A lysine set in a strand, beside a run of hydrophobic residues, was the most distinctive feature of this site on a phage head-tail adapter protein from Bacillales. The binder was a nanobody, numbered here sequentially along its chain. All structures and outcomes were computed, and none was confirmed by experiment.

Target sequence: MNEEFPHHVEFQIVGKVPDGGGGYKEDWVTVLDFNGFLDTPNSQELFQAQQLNYTLDRNLFYPYRTDVKEQMRCLFRYDSTVETYELVSKPQDQGGQRETMKLMLKLVPNG

Starting nanobody: QVQLQESGGGLEQAGDSLRLSCAASGLTSRVYNMGWFRQAPGKEREFVAYIPVNTGRTYYTNSVKGRFTISRDNAKNTVYLQMNSLKPEDTAVYYCAREAEILVSVDAEDYTYWGQGTQVTVSS

Co-folded model of the target and the binder:
């Protein structure tokens, strides 16, 4: 596991997939998987989220890429647990240097 | 410009096997979603199979599940369709398709790039 990016995450979009019975259904489909750093927001970030009336549970940092989109959801698998996250906003290029992305996440209850 | 070229089509008998290839050129980004569609005479293009991630899960329309296998070789920018236990109903022009952005769909209208097609004919 990479020491800088030790957490494996998957990103999913809703897609039209076979339903197993001759038809099709909408379902979440994993379209990206890579390593990132899933971190706890600091007190200033949590205070700002409260003032702007949105929920912020985690920050994900990952190597620069442009294919993570706002309509995706993020999965983190840890032992027998699966945490599902919604994206709070567009991924941000930290400092505009095309090195590290920052993505704010909200934990989805029940899944 | 993205270019897709299918090859490997031909005339086969029922029960035979055939392997199609689709070579892609002209893109600099990684292959995200690549798939196979087919069009029988007088019918719409229908979904056959796709592979949405490099090492990810593969998806098949019900009529080919268990008989066809989609795979990819990213070093060659090539997607394959291994067709086993061919049936006359598999007779069609087979098209390779690719999306410019990450999108997962069985609907042909959602795909941006298409090859010219390769004919597969299966006699009884």
């Amino acid at each position: 596991m990479n020491e800088e990016f030790p957490h494996h995450v998957e990103f999913q979009i809703v897609g039209k997939v076979p339903d197993g019975g001759g038809g099709y259904k909408e379902d979440w489909v994993t379209v990206l998987d890579f390593n990132g750093f899933l971190d706890t927001p600091n007190s200033q970030e949590l205070f700002q989220a409260q003032q702007l009336n949105y929920t912020l549970d985690r920050n994900l940092f990952y190597p620069y890429r442009t294919d993570v989109k706002e309509q995706m959801r993020c999965l983190f698998r840890y032992d027998s647990t699966v945490e599902t996250y919604e994206l709070v906003s567009k991924p941000q290029d930290q400092g505009g240097q095309r090195e590290t992305m920052k993505l704010m996440l909200k934990l989805v209850p029940n899944g | 410009q993205v270019q897709l070229q299918e090859s490997g089509g031909g005339l086969e008998q029922a029960g035979d096997s055939l392997r199609l290839s689709c070579a892609a050129s002209g893109l600099t980004s990684r292959v995200y979603n690549m798939g196979w569609f087919r069009q029988a005479p007088g019918k719409e293009r229908e979904f056959v199979a796709y592979i949405p991630v490099n090492t990810g899960r593969t998806y098949y329309t019900n009529s080919v599940k268990g008989r066809f296998t989609i795979s990819r070789d990213n070093a060659k920018n090539t997607v394959y369709l291994q067709m086993n236990s061919l049936k006359p109903e598999d007779t069609a022009v087979y098209y390779c398709a690719r999306e410019a952005e990450i999108l997962v769909s069985v609907d042909a209208e959602d795909y941006t790039y298409w090859g010219q097609g390769t004919q597969v004919t299966v006699s009884s």

That lysine, target Lys16, formed a salt bridge with the nanobody's Asp107 and a backbone hydrogen bond with its Val104, both in CDR3. Every substitution below was made in the nanobody, on the best design so far, and judged against that design.

## Candidate 1: positions 32 and 105

Tyr32→Phe with Ser105→Gly was expected to reduce affinity sharply. Tyr32 in CDR1 had rested against target Asp67, while Ser105 in CDR3 had only grazed target Lys16. The candidate had no reliable pose, so the lost tyrosine hydroxyl and a more flexible loop were only possible causes.

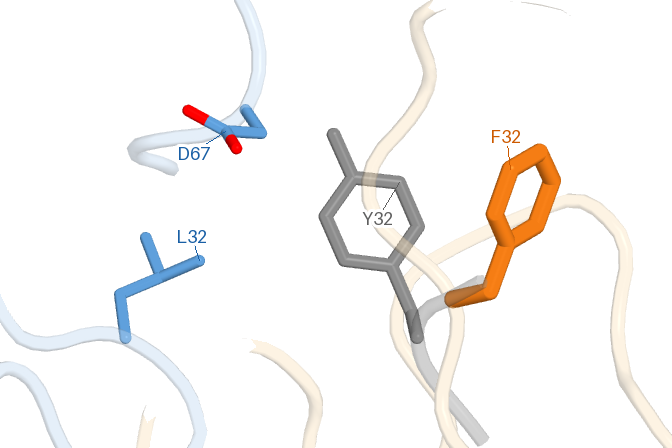
Tyr32→Phe near target Leu32 and Asp67, with the old side chain gray, the new one orange and target residues blue. Only one of the repeated predictions is pictured each time, with dashes for its possible hydrogen bonds; a bond that most other predictions lack is treated as absent in the text.

## Candidate 2: positions 32, 102 and 105

Computed binding fell steeply with Tyr32→Val, Ile102→Met and Ser105→Val. Ile102 in CDR3 had lain against target Val31, Leu32, Asp67 and Met72, a mostly hydrophobic patch. Methionine kept that character but added flexibility, and valine removed the ring at 32. Without a dependable pose, no single cause emerged.

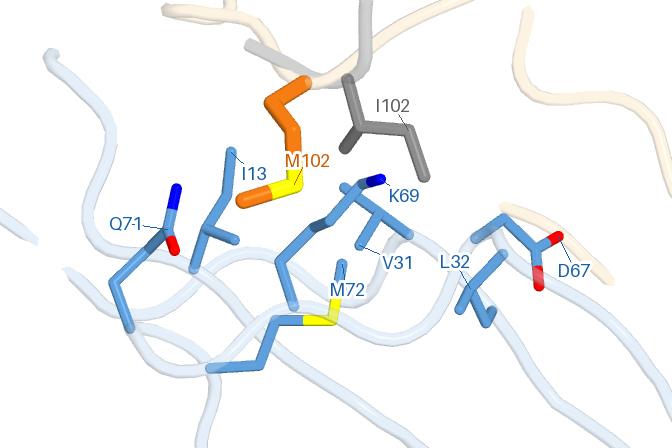
Ile102→Met among target Ile13, Val31, Leu32, Asp67 and Met72.

## Candidate 3: positions 50, 102 and 106

Tyr50→Glu, Ile102→Phe and Val106→Pro gave what was expected to be a much weaker binder. Tyr50 in CDR2 had made no lasting contact, but Val106 in CDR3 had touched target Lys16, Val17 and Tyr24. Proline lacks a backbone NH and may have disrupted pairing with that strand, though the model found no convincing arrangement to inspect.

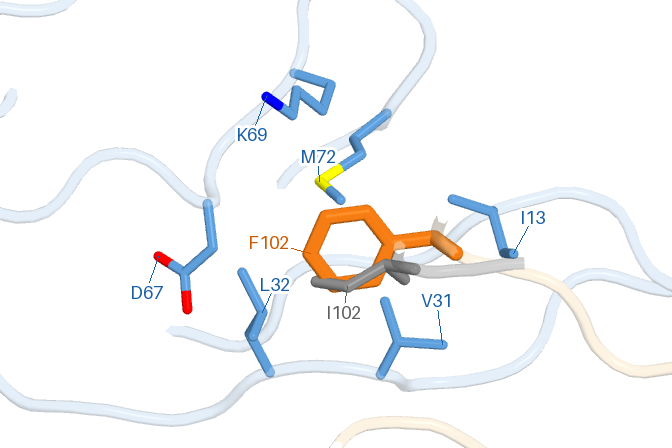
Ile102→Phe beside target Val31, Leu32, Asp67 and Met72.

## Candidate 4: positions 52, 53 and 106

With Pro52→Ser, Val53→Ile and Val106→Thr, computed binding went down. In CDR2, Pro52 had brushed target residues 29 to 31, and Val53 had leaned on target Val31. Threonine put a hydroxyl into the largely nonpolar contact at 106, a plausible cost that the uncertain pose could not confirm.

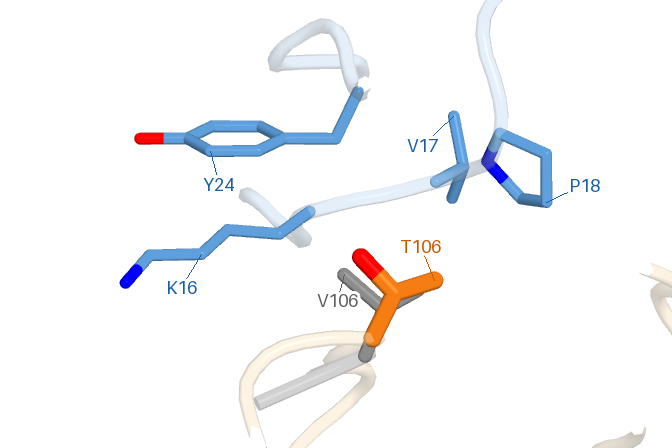
Val106→Thr next to target Lys16, Val17, Pro18 and Tyr24.

## Candidate 5: positions 59, 102 and 104

Tyr59→Ala, Ile102→Tyr and Val104→His were expected to reduce affinity greatly. Tyr59 in CDR2 had covered target Val17, Pro18 and Val29, and Val104 had fitted against target Ile13, Gly15 and Val29. No trustworthy pose remained, perhaps because one broad contact was stripped while two rings crowded CDR3.

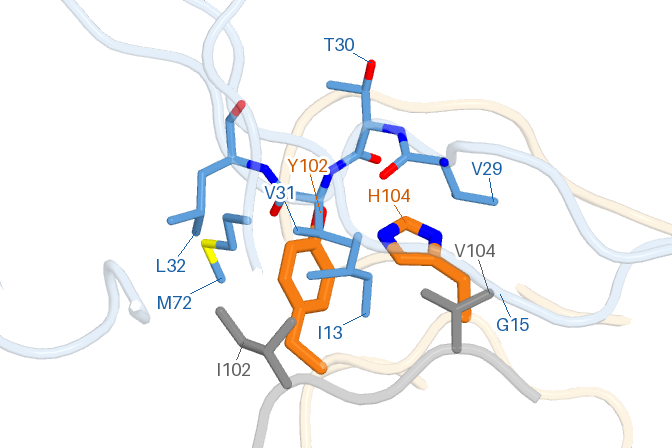
Ile102→Tyr and Val104→His laid onto the earlier design's pose, near target Ile13, Gly15, Val29, Val31 and Met72.

## Candidate 6: positions 32, 102 and 103

The candidate carrying Tyr32→Glu, Ile102→Leu and Leu103→Tyr was expected to be a weaker binder. Glu32 lost the contact with target Asp67, possibly through charge repulsion. Leu102 traded the hydrophobic patch for target Lys69, and Tyr103, like the leucine before it, only skimmed the surface. The nanobody's Asp110 gained a salt bridge with target Lys16, but its Val104 let go of target Ile13.

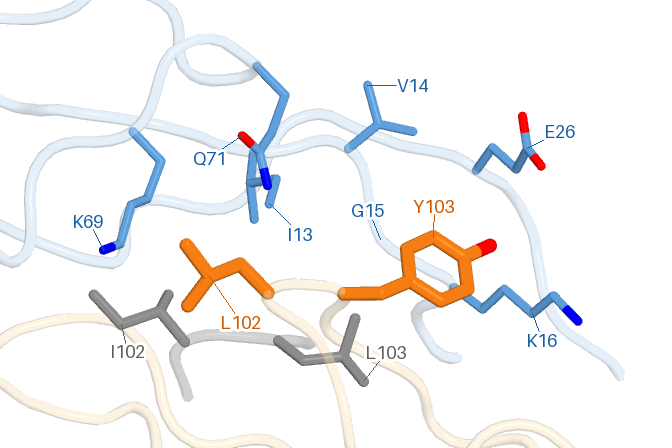
Ile102→Leu and Leu103→Tyr near target Ile13, Val14, Gly15, Lys16 and Lys69.

## Candidate 7: positions 50, 53 and 106

Tyr50→Phe, Val53→His and Val106→Pro sent computed binding far down, leaving no credible pose. Histidine was a bulkier, more polar neighbor for target Val31, and proline again replaced the valine facing target Lys16, Val17 and Tyr24. That repetition cast suspicion on proline without isolating it.

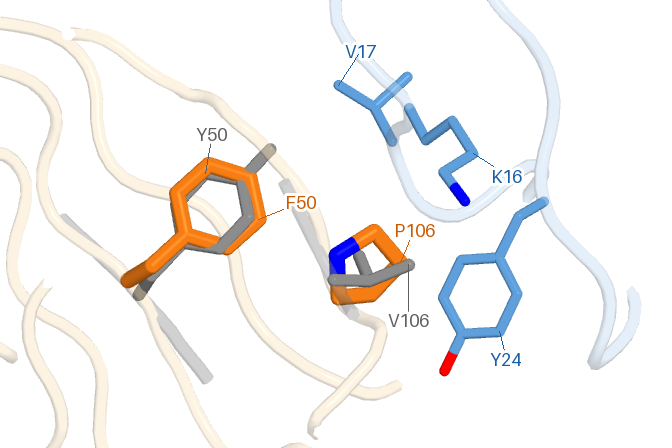
Val106→Pro and Tyr50→Phe beside target Lys16, Val17 and Tyr24.

## Candidate 8: positions 32, 102 and 106

Tyr32→Lys, Ile102→Asn and Val106→Trp were expected to reduce affinity. The pose shifted, and Trp106 lay against target Val17, Pro18 and Tyr24, with hydrogen bonds to target Lys16 and Tyr24. However, the polar Lys32 and Asn102 held no stable contacts, and the nanobody's Tyr59 left target Val17 and Pro18. Those losses apparently outweighed the new bonds.

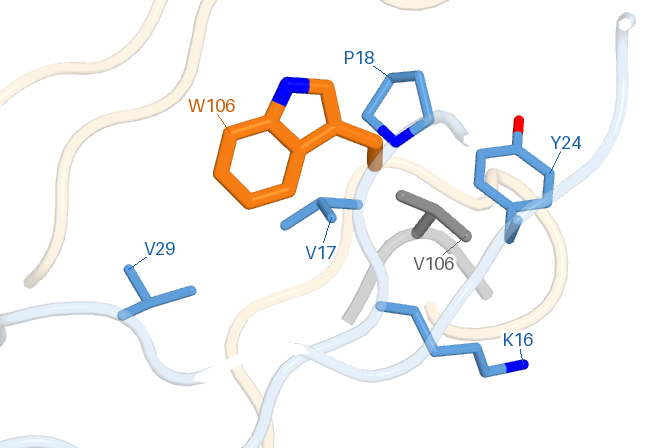
Val106→Trp among target Lys16, Val17, Pro18 and Tyr24.

## Candidate 9: positions 52, 102 and 103

Pro52→Leu, Ile102→Leu and Leu103→Thr were expected to enhance affinity, and all three were carried forward. Leu52 and Thr103 stayed as peripheral as their predecessors, while Leu102 narrowed its contacts to target Met72. The nanobody's Thr55 gained a contact with target Val31. These changes did not clearly explain the improvement.

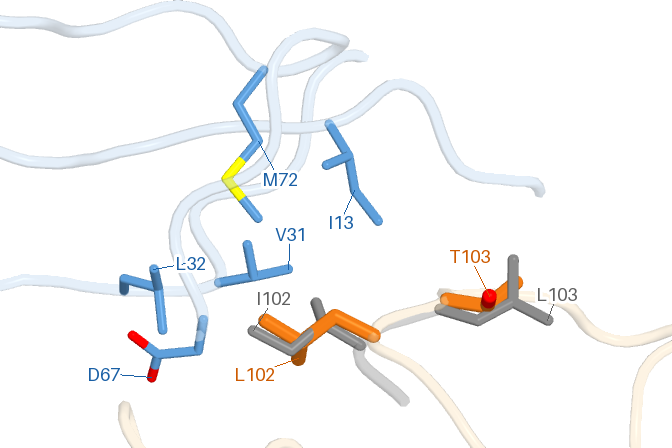
Ile102→Leu and Leu103→Thr near target Ile13, Val31, Leu32 and Met72.

## Candidate 10: positions 54, 59 and 105

Computed binding declined with Asn54→Asp, Tyr59→Trp and Ser105→Asp. Asp54 in CDR2 stayed on target Leu32 and added a salt bridge with target Arg65. Trp59 covered the same residues as tyrosine, and Asp105 still only grazed target Lys16. The nanobody's Thr61 lost a hydrogen bond to target Tyr24, but packing grew elsewhere, so the contacts left the decline unexplained.

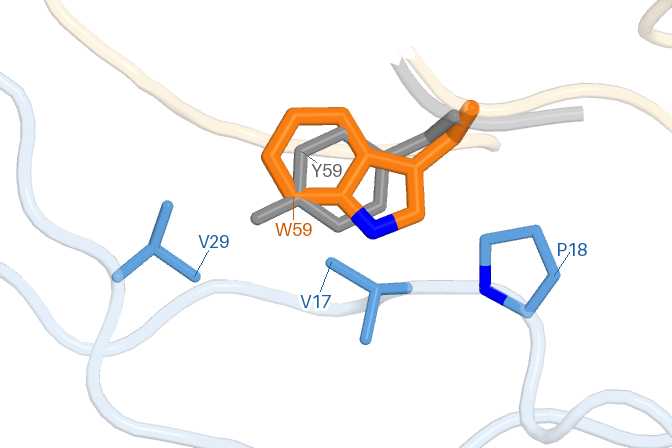
Tyr59→Trp against target Val17, Pro18 and Val29.

## Candidate 11: positions 52, 55 and 107

Leu52→Arg, Thr55→Ile and Asp107→Ser produced what was expected to be a far weaker binder. Thr55 in CDR2 had sat on target Thr30 and Val31, and Asp107 had paired with target Lys16. Serine gave up that salt bridge, and arginine brought charge near target Val29 and Val31. Either might have mattered, but the pose was too uncertain to tell.

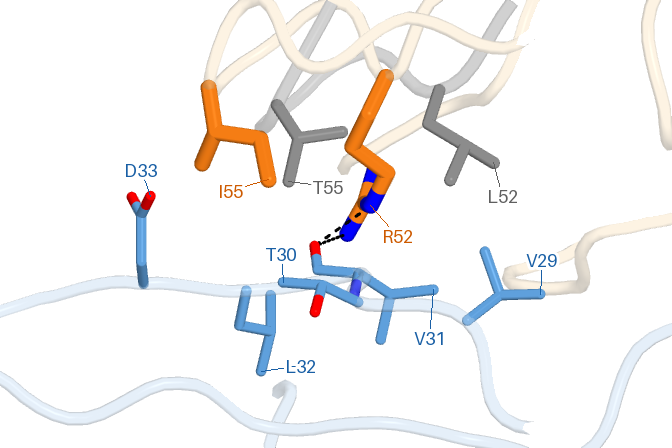
Thr55→Ile and Leu52→Arg along target Val29 to Asp33.

## Candidate 12: positions 102 and 104

Leu102→Ile with Val104→Ala lowered computed binding. Position 102 swapped target Met72 for Val31, while Ala104 kept its contacts with target Ile13 and Val29 and the backbone bond to target Lys16. This suggested that leucine's reach toward the methionine was useful, although neither substitution was tested alone.

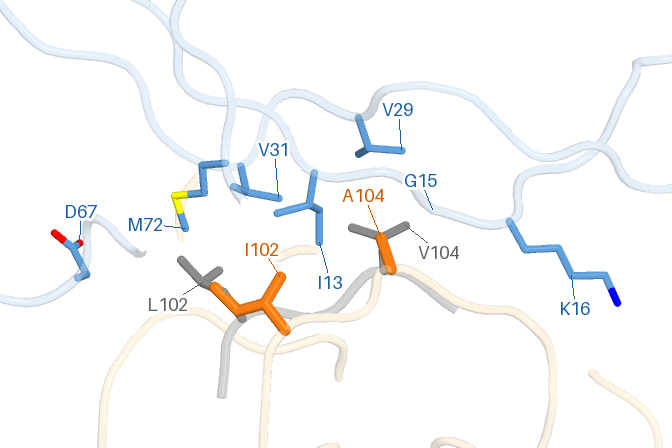
Val104→Ala and Leu102→Ile near target Ile13, Lys16, Val29, Val31 and Met72.

## Candidate 13: positions 52, 54 and 59

Leu52→Ser, Asn54→Met and Tyr59→Ile were expected to reduce affinity severely, and no reliable pose emerged. Leu52 had made only light contact, and Asn54 had touched target Leu32. Isoleucine may have been a poor replacement for a flat ring spanning target Val17, Pro18 and Val29.

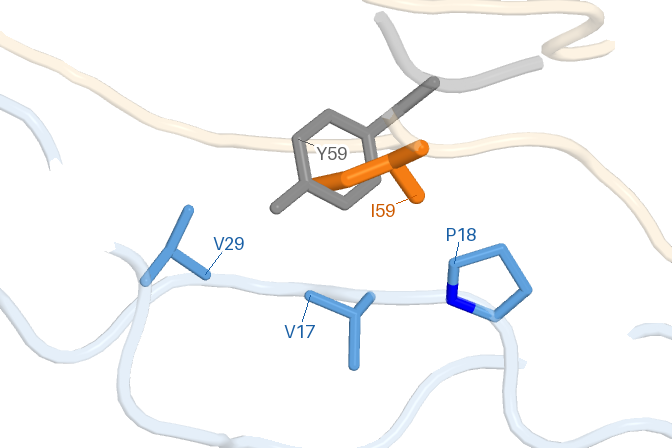
Tyr59→Ile facing target Val17, Pro18 and Val29.

## Candidate 14: positions 103 and 104

Computed binding dropped heavily after Thr103→Phe and Val104→Glu. Thr103 had merely brushed target Ile13, whereas Val104 had nestled against target Ile13 and Val29. A carboxylate would probably be costly to bury there, though the candidate could not be placed with confidence.

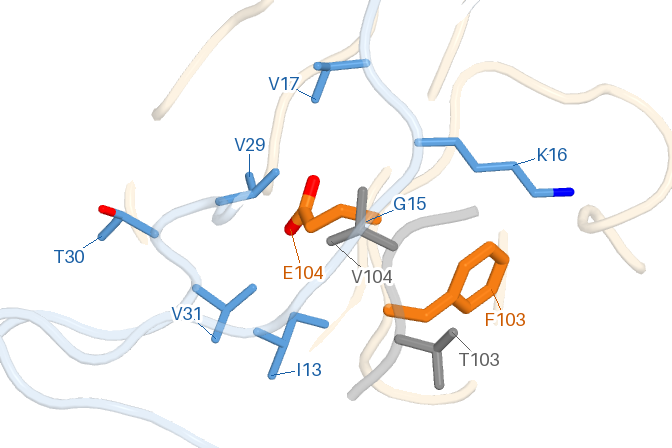
Val104→Glu and Thr103→Phe near target Ile13, Gly15, Lys16 and Val29.

## Candidate 15: positions 30, 55 and 107

Arg30→Ser, Thr55→Val and Asp107→Val were expected to enhance affinity greatly, and all were kept. Ser30 in CDR1 lightly touched target Thr66, Asp67 and Lys69, where arginine had made no lasting contact. Val55 extended the threonine's footprint to target Leu32 and Asp33. Val107 gave up the salt bridge but lay against target Lys16 and Tyr24, and the framework's Asn62 gained a hydrogen bond to the backbone of target Gly20. Broader nonpolar packing may have more than repaid the lost ion pair.

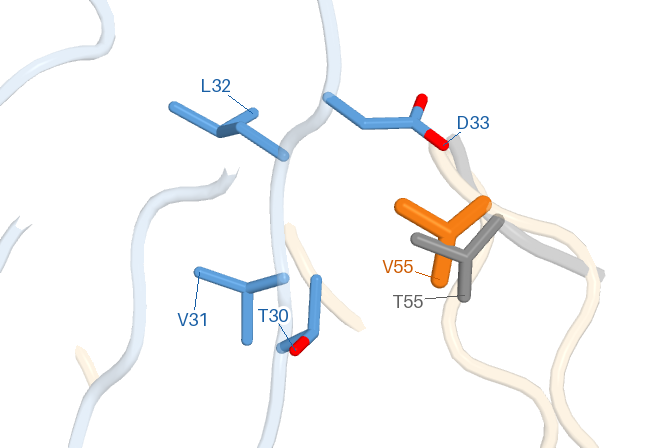
Thr55→Val against target Thr30, Val31, Leu32 and Asp33.

## Candidate 16: positions 58 and 104

Thr58→Ala with Val104→Ala raised computed binding, and both were retained. Position 58 in CDR2 had no stable target contact before or after. Ala104 lost the packing on target Ile13 but kept the backbone bond to target Lys16, while the nanobody's Asn62 settled against target Gly20. The cause was unclear, and since Val104→Ala also appeared in candidate 12, its value may have depended on the accompanying residues.

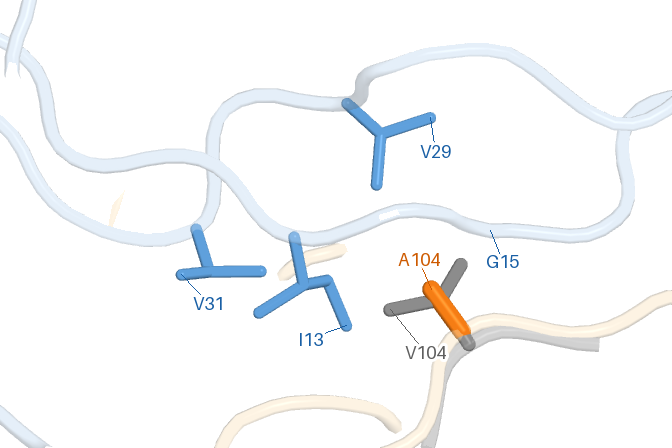
Val104→Ala near target Ile13, Gly15, Val29 and Val31.

## What the predictions favored

Candidate 16 was the best overall, with a confidently modelled interface, and was expected to be a much stronger binder than the starting nanobody.

Final nanobody: QVQLQESGGGLEQAGDSLRLSCAASGLTSSVYNMGWFRQAPGKEREFVAYILVNVGRAYYTNSVKGRFTISRDNAKNTVYLQMNSLKPEDTAVYYCAREAELTASVVAEDYTYWGQGTQVTVSS

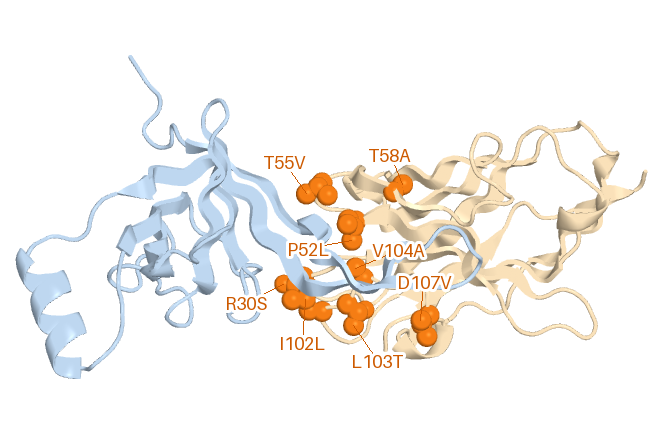
The whole final complex, with the target pale blue, the binder pale orange and side chains that differ from the start as orange spheres.

The predictions favored a CDR3 running along the target's Lys16 strand, with backbone hydrogen bonds from a small residue at 104 and from valine at 106. Val106 and Val107 packed on target Tyr24, and the nanobody's Asp110 supplied the salt bridge to target Lys16, so position 107 did not need a charge.

Around that core, they favored leucine at 102 reaching target Met72, leucine at 52 on target Val29, and valine at 55 on target Thr30, Leu32 and Asp33. Tyr59 covered target Val17, Pro18 and Val29. Tyr32 lay against target Val31, Leu32 and Met72 and hydrogen-bonded to the backbone of target Asp67, a residue also touched by the small Ser30. The nanobody's Tyr50 and Asn62 added bonds to the target's backbone.

Because substitutions always came in groups, the warnings applied to combinations. The predictions disfavored those that replaced Tyr32 or Tyr59, put proline at 106, or placed aromatic or polar side chains at 102 or 104.